Designing a minibinder against FliS

A single tryptophan stands out in the sequence of our target, the flagellar protein FliS from Rhodobacterales. It lies in a mostly helical binding site that mixes hydrophobic and charged side chains.

The target sequence is: MSLHLARQTYKRAAQTDDALPADPHAVIGVALAELHSALGTLAAAAELRRPLPPRSMTLALSSIYLLQSSLDFERGGEIATSLFQVYEYCREQVAVAFRDKGEGADGLARATEFIATLREAWQSMDARGAAG

The starting minibinder, 89 residues long, is: MTFKEFKEEVLKKLDEIDTEEEFLDFMTEVFDELLKKYRDDKDKKTAVEIFKAKFKRSFKKKPSKKELKIYFYVLLLVVFGFVFPFLIK

The two are predicted to dock like this:
């Protein structure tokens, strides 16, 4: 049995400790926080014209995938579509910076600010909606 | 005015804008309109004011038309709120 499988078994056994992250709103909050942090790291590297850290690229792309795949377009309509486009912009800026760091630094910085703003609004909605 | 109607109106105007100065002027007008509409809704008014302040600090270089649309989408999401039960599966 590989170490990866053993670690996954351990995480599954600790699922009771992870029950709150199973809440869909909390999962999105974590993904937004991870995306924000990863984009900021990528933006700094691009600005310095250094190689983009592979871990930050993996975290950014994985977080974007989770965020985009979680959307309910039938019920969310134009709001879900608009949110998808913001996430797609983030993915595109990672790709631009991967090809040409000098071109991508400003786009990554803007993406970082967009995600920070969405994260704040998402957390604020949780505070208002918890009354139900 | 619905989310869709507001989105379509602003996107049409954004396609006509050629300079960063025209964009900043237009977005300032949009912010002022939203602040008037939501003057009695403290939470939405505060959200628009915070977004307006962040927006003005975001520009280091002229954004592309694609980036202008994304700025607008973020504003819409902040103002009209996330409809949590309808946004995620």
């Amino acid at each position: 049995m590989s170490l990866h499988l053993a670690r996954q078994t351990y995480k599954r056994a600790a699922q009771t400790d992870d029950a709150l992250p199973a809440d869909p709103h909390a999962v999105i909050g974590v993904a937004l926080a991870e995306l924000h942090s990863a984009l900021g790291t990528l933006a700094a590297a691009a600005e310095l014209r250094r190689p983009l850290p592979p871990r930050s690229m993996t975290l950014a792309l994985s977080s974007i995938y989770l965020l985009q795949s979680s959307l309910d377009f039938e019920r969310g309509g134009e709001i879900a579509t608009s949110l998808f486009q913001v996430y797609e912009y983030c993915r595109e800026q990672v790709a631009v910076a991967f090809r040409d760091k000098g071109e991508g630094a400003d786009g990554l910085a803007r993406a970082t600010e967009f995600i920070a703003t969405l994260r704040e609004a998402w957390q604020s909605m949780d505070a208002r909606g918890a009354a139900g | 005015m619905t989310f869709k109607e507001f989105k379509e109106e602003v996107l049409k105007k954004l396609d006509e804008i050629d300079t960063e100065e025209e964009f900043l002027d237009f977005m300032t007008e949009v912010f002022d309109e939203l602040l008037k509409k939501y003057r009695d809704d403290k939470d939405k008014k505060t959200a628009v004011e915070i977004f307006k302040a962040k927006f003005k600090r975001s520009f280091k270089k002229k954004p592309s038309k694609k980036e202008l649309k994304i700025y607008f989408y973020v504003l819409l999401l902040v103002v009209f709120g996330f409809v949590f039960p309808f946004l995620i599966k």

Every structure here is computed, and effects on binding are estimated from those models rather than measured.

At the start, binder helix 4 lays I70, Y71, V74 and L77 along a hydrophobic surface that includes target L83, V86, F114 and L118. The binder's tail follows, placing F82 and F84 against the tryptophan, target W122, and pairing its backbone with that of target S70 and D72. Each design makes one or more swaps in the parent, meaning the best binder so far.

We begin in the tail with F86Y, which is predicted to be harmless but no improvement, so the parent stays. Either ring rests against target R75, and the backbone hydrogen bond to target G76 persists. The added hydroxyl appears to find nothing useful to do.

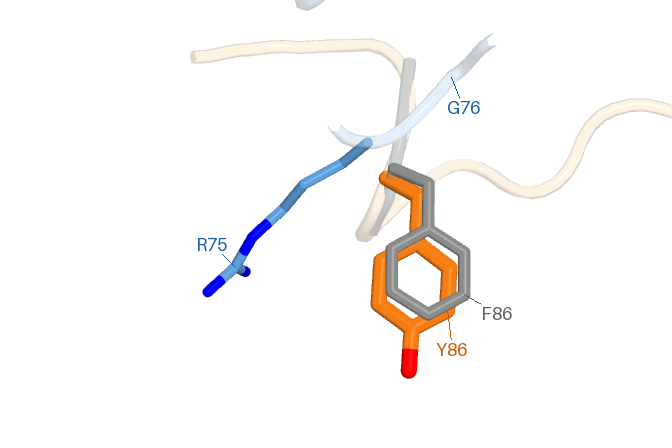
F86Y beside target R75 and G76, with the old side chain in gray, the new one in orange and target residues in blue. These views use one predicted model apiece and draw its polar contacts as dashes; the text counts only contacts that most of the models share.

D43E, in helix 3, is expected to leave affinity about the same and is not kept. The longer glutamate retains the salt bridge to target R128, though it no longer packs against that arginine. Conserving the charge plausibly explains the even result.

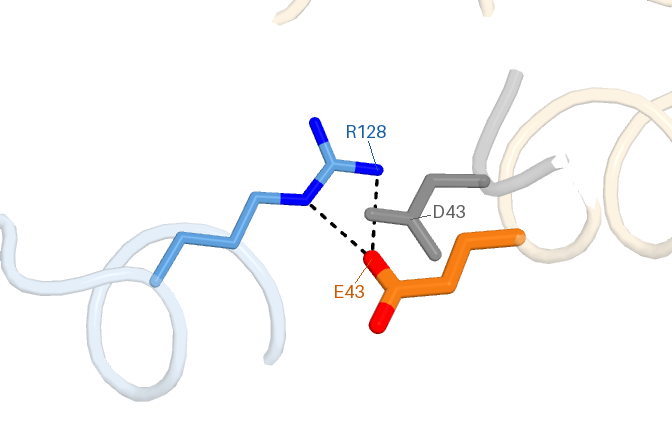
D43E with target R128.

The next design combines K7H in helix 1 with L87W and K89T in the tail, and is predicted to be harmful. The new tryptophan reaches target L83 and W122, among others, and both tail positions keep their backbone hydrogen bonds. However, histidine loses the lysine's salt bridge to target E78 and hydrogen bond to target S82, while binder F84 leaves target W122 and M125. These losses may outweigh the new packing, though no single swap can be blamed.

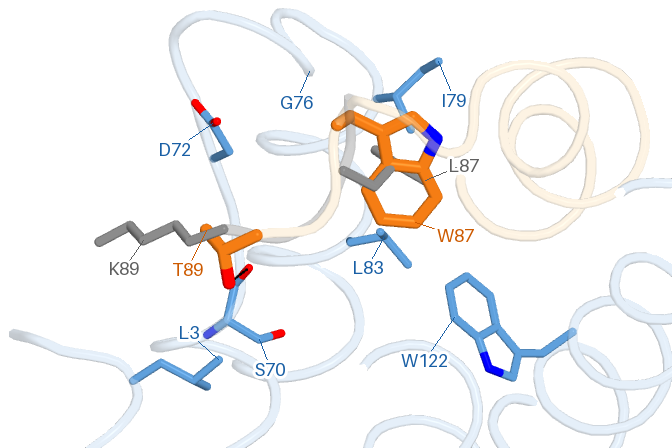
L87W and K89T among target S70, D72, I79, L83 and W122.

V74Y, in helix 4, is expected to reduce affinity sharply. The parent's valine nestles against target V86, F114 and T117, whereas the tyrosine variant cannot be placed reliably on the target. A likely reading is that the ring is too large for this space and holds the helices apart.

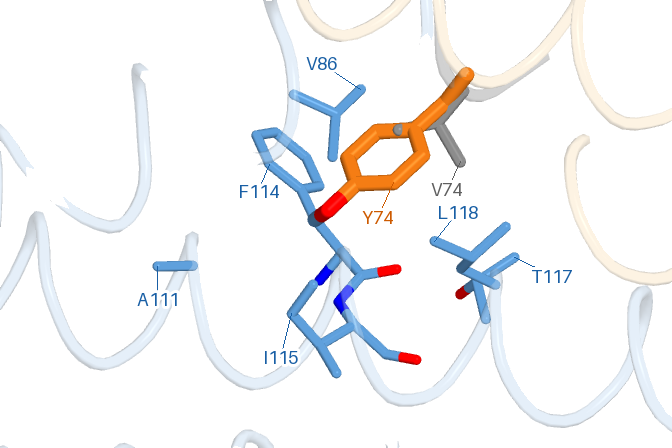
V74Y with target V86, F114, T117 and L118.

Earlier in the same helix, E67W is predicted to be damaging. Glutamate accepts a hydrogen bond from target Y89 and forms a salt bridge with target R110. Tryptophan gives up both and leans on target R110 and F114 instead. Matched polar chemistry seems to be worth more here than a large surface.

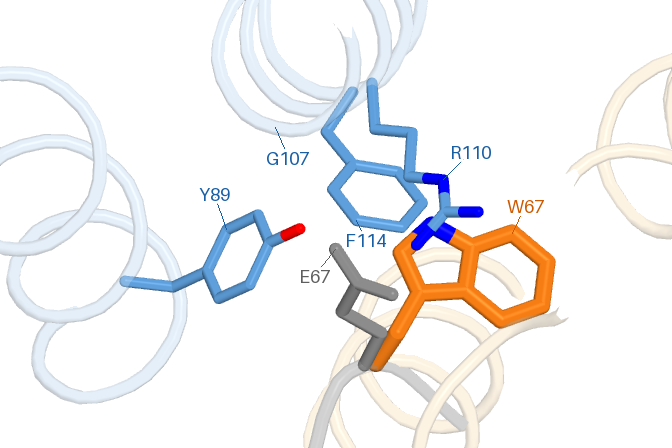
E67W near target Y89, R110 and F114.

Making V78H at the end of helix 4 together with F82V and F84T in the tail is predicted to be very harmful. In the parent, V78 only grazes the target, but the phenylalanines cover a hydrophobic patch around target W122 and M125. The variant yields no trustworthy complex, so lost aromatic cover and an ill-fitting histidine both remain possible causes.

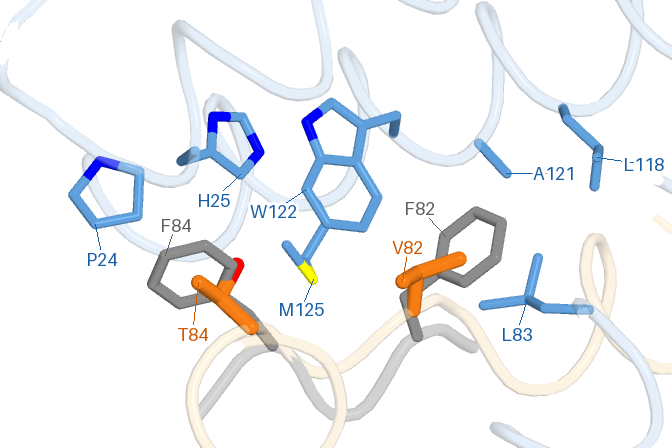
F82V and F84T with target P24, L83, L118, W122 and M125.

A design carrying F3L in helix 1, K54L in helix 3 and P63V in the following loop is expected to enhance affinity, and it becomes the parent. Where lysine hardly reached target T117, L54 lies against target E113, F114 and T117. Binder L3 keeps contact with target I79, and binder V63 stays peripheral. Elsewhere, binder R57 gains a salt bridge to target E113 and binder V78 meets target A121, although binder F84 leaves target W122 and M125. Leucine plausibly extends the hydrophobic interface onto helix 3, but the credit belongs to the set.

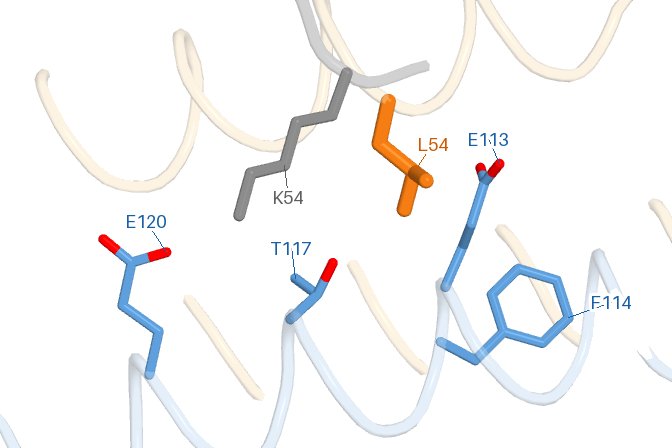
K54L facing target E113, F114, T117 and E120.

On this new parent, I70D and Y73F in helix 4, with F82L in the tail, are predicted to be severely damaging. No dependable pose emerges. Binder I70 had been seated among target Q85, V86, Y89 and F114, where burying a carboxylate would probably be costly. The other swaps also alter contact residues, facing target S82 and Q85 in one case and target A121 and M125 in the other.

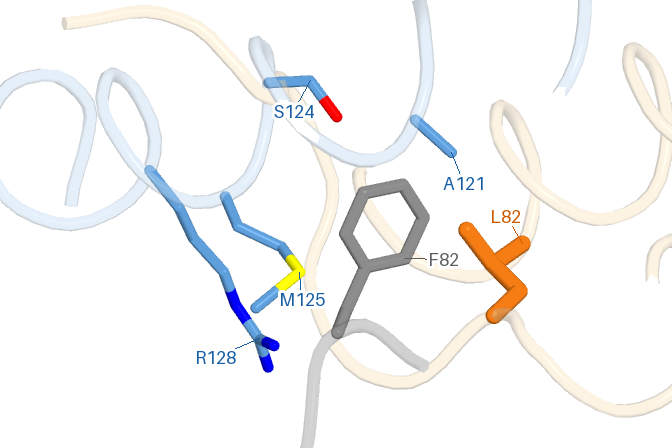
F82L laid onto the parent's pose, near target A121, S124, M125 and R128.

A large reduction in affinity is expected from L54A, F82Y and K89F together. Alanine is too short to keep the leucine's packing on helix 3. In the tail, Y82 contacts target R128 in place of target A121 and M125, and F89 loses the backbone hydrogen bond to target S70. Binder K61 also drops its salt bridge to target D106. Notice that changing side chains can cost a bond made by the backbone.

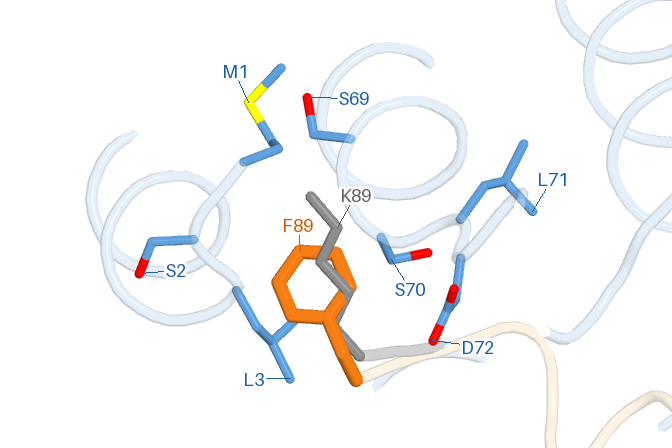
K89F beside target S70, L71 and D72.

R57Q alone, in helix 3, is predicted to be strongly harmful. Neutral glutamine loses the salt bridge to target E113 and finds no lasting partner, while binder L54 comes away from target E113 and F114. This suggests that the charge pair also holds the neighbouring leucine in place.

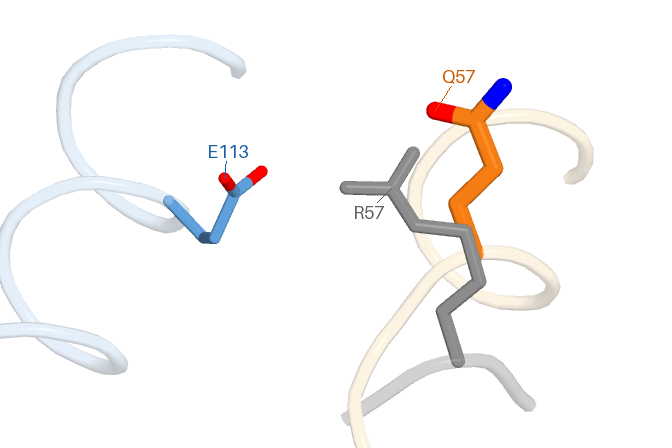
R57Q opposite target E113.

Combining L54I, V74Y and L87Y is expected to reduce affinity greatly. The swaps alter helix 3 beside target F114, helix 4 beside target V86 and the tail beside target I79, and the resulting placement is too uncertain to read. V74Y was already very damaging alone in the predictions, so it may suffice to explain this result.

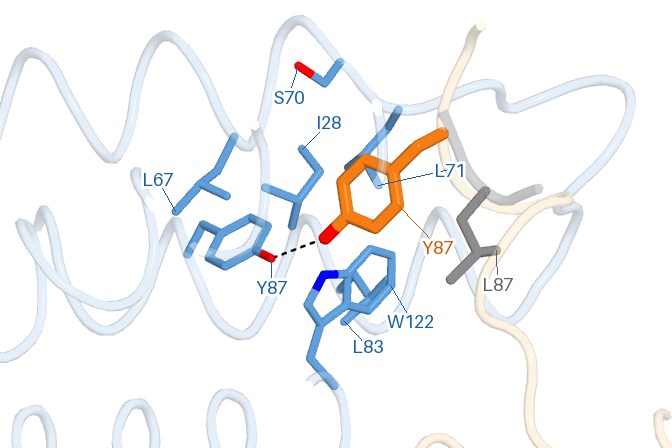
L87Y among target I28, L71, L83 and W122.

F80L, late in helix 4, is predicted to be harmful. Phenylalanine only brushes target I79, while leucine packs against it. The contacts therefore do not explain the outcome.

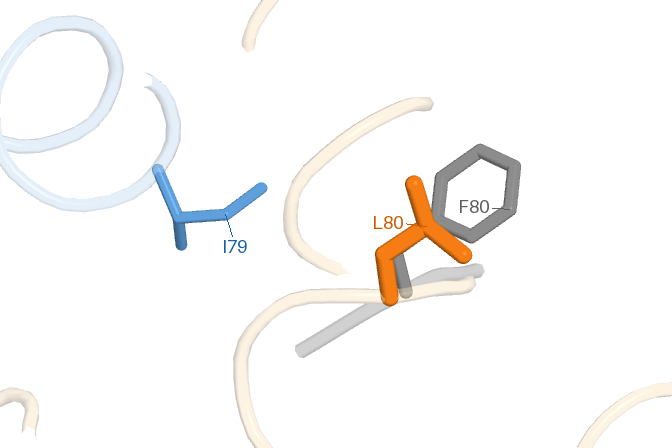
F80L next to target I79.

With S58N in helix 3, affinity is again expected to fall. Serine makes only a glancing contact with target R110. Asparagine reaches target E113, but binder L54 loses target E113 and F114, and binder V78 loses target A121. The larger side chain may gain its contact by displacing more useful ones.

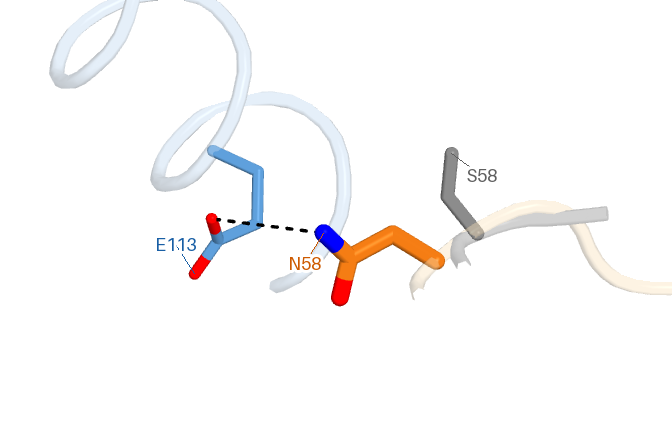
S58N next to target E113.

Taken by itself, the tail swap F82V is predicted to be damaging. Phenylalanine lies against target A121 and M125, whereas valine holds no consistent contact, presumably for lack of reach. Binder F84 returns to target W122, apparently without making up the difference.

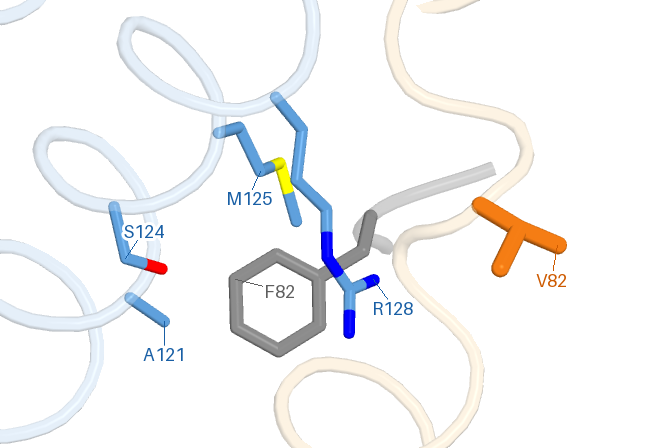
F82V with target A121, S124, M125 and R128.

L77A, in helix 4, is predicted to be helpful and is carried forward into the parent. Leucine touches target I79, S82, L83 and L118, of which alanine keeps only L83. In exchange, binder R57 gains a hydrogen bond to target T117, binder S58 meets target E113 and binder F80 settles on target I79, although the tail sheds some packing. A smaller side chain may let the surrounding helices seat better.

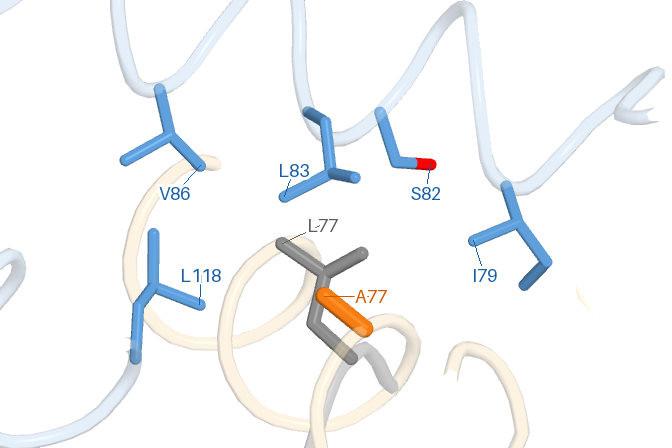
L77A among target I79, S82, L83, V86 and L118.

Next come K7N in helix 1 and K66E and Y71M in helix 4, jointly predicted to be very harmful. Asparagine retains a hydrogen bond to target E78 but loses the salt bridge and the bonds to target T81 and S82. Binder E66 puts a negative charge where lysine had paired with target E92. Methionine keeps target F114 but lets go of target R110. Poorer charge matching is a reasonable explanation, though the effects cannot be separated.

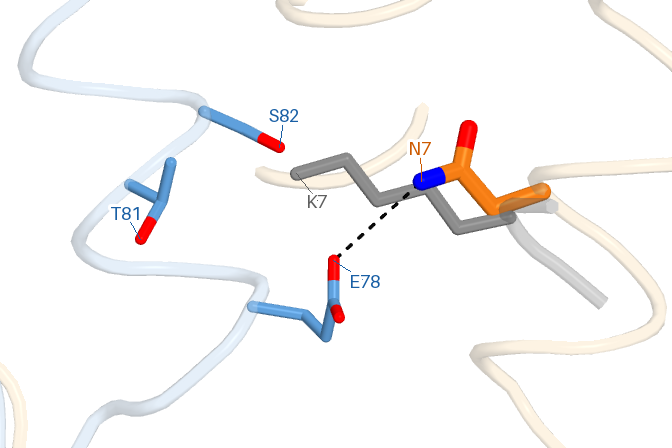
K7N with target E78, T81 and S82.

E67R and V78L in helix 4, plus P85F in the tail, are expected to reduce affinity steeply. There is no credible pose to inspect. In the parent, binder E67 pairs with target R110, which an arginine would probably repel. The other swaps add bulk near target A121 and R75 and could also contribute.

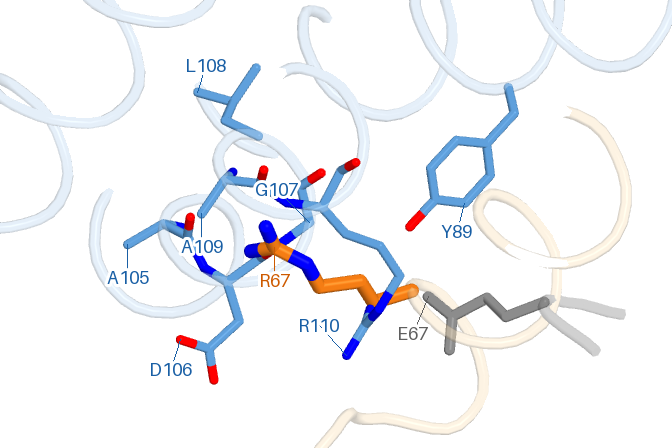
E67R laid onto the parent's pose, near target Y89, D106 and R110.

D25N in helix 2, with D43N and I50K in helix 3, is predicted to be advantageous, and all three enter the parent. Binder K50 preserves the isoleucine's packing on target E120 and adds a salt bridge to it. Binder position 25 has no regular contact before or after, and binder N43 gives up the bridge to target R128. Hydrogen bonds from binder R57 to target T117 and between binder P85 and target R75 also disappear. The new charge pair may drive the gain, but each swap makes the binder more positive, and none is tested alone.

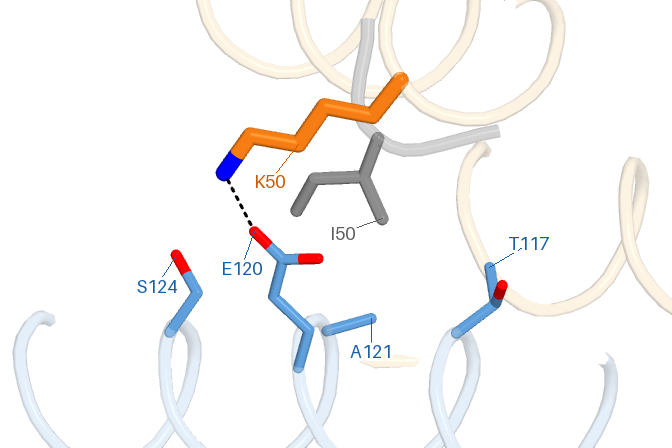
I50K facing target T117, E120, A121 and S124.

The combination of F59L after helix 3, G81I at the end of helix 4 and F86Y in the tail is predicted to be highly damaging. Isoleucine reaches target A121, W122 and M125, yet binder Y86 leaves target R75, binder L54 leaves target T117, and binder K7 loses its bond to target T81. Binder position 59 stays off the interface. Since F86Y was tolerated in the starting design, suspicion falls on crowding at position 81 or altered internal packing at position 59.

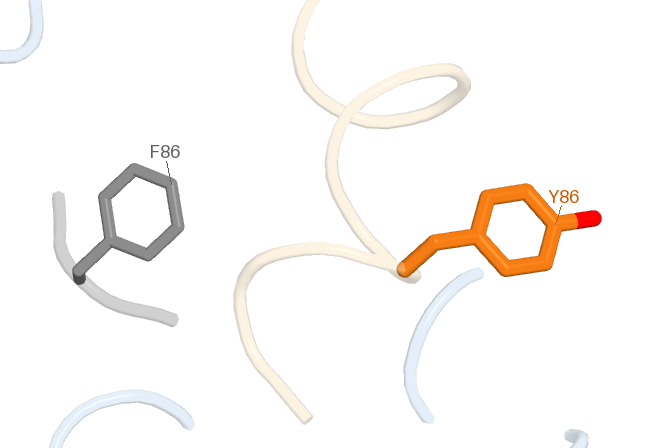
F86Y, with the parent laid onto the variant's pose.

The best design overall carries F3L, D25N, D43N, I50K, K54L, P63V and L77A. Its modelled interface is confident, and it is predicted to bind far better than the starting binder.

Its sequence is: MTLKEFKEEVLKKLDEIDTEEEFLNFMTEVFDELLKKYRDDKNKKTAVEKFKALFKRSFKKKVSKKELKIYFYVLLAVVFGFVFPFLIK

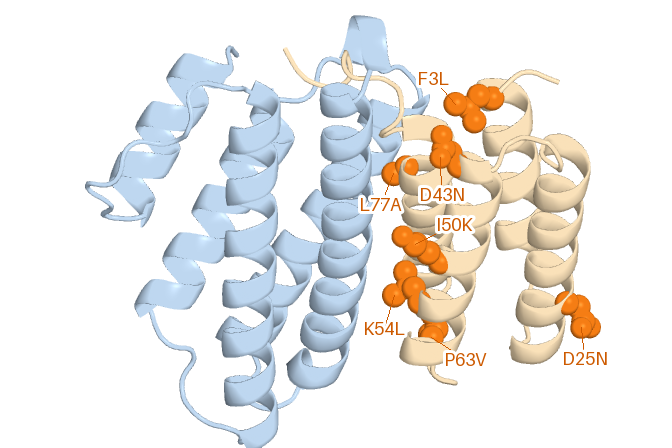
The final complex, with the target in pale blue, the binder in pale orange and side chains that differ from the start as orange spheres.

Against FliS, the predictions favor a closely fitted hydrophobic helix over target L83, V86 and F114. On the binder, that means a nonpolar I70, a compact V74 and a small A77, with L54 extending the surface from helix 3. In the tail, they favor phenylalanine at position 82 beside target M125, and a backbone at positions 87 and 89 that can pair with target D72 and S70.

Around this core, the predictions favor complementary charges. Single swaps give the clearest support to binder R57 opposite target E113, and to binder E67 opposite target R110 and Y89. Combined swaps suggest keeping lysines at binder positions 7, 50 and 66, facing target E78, E120 and E92 respectively. Avoid removing or reversing these charges, putting a large ring at binder position 74, enlarging binder S58, or trimming binder F80 and F82. In these models, a new contact is often not worth having if it unseats the residues around it.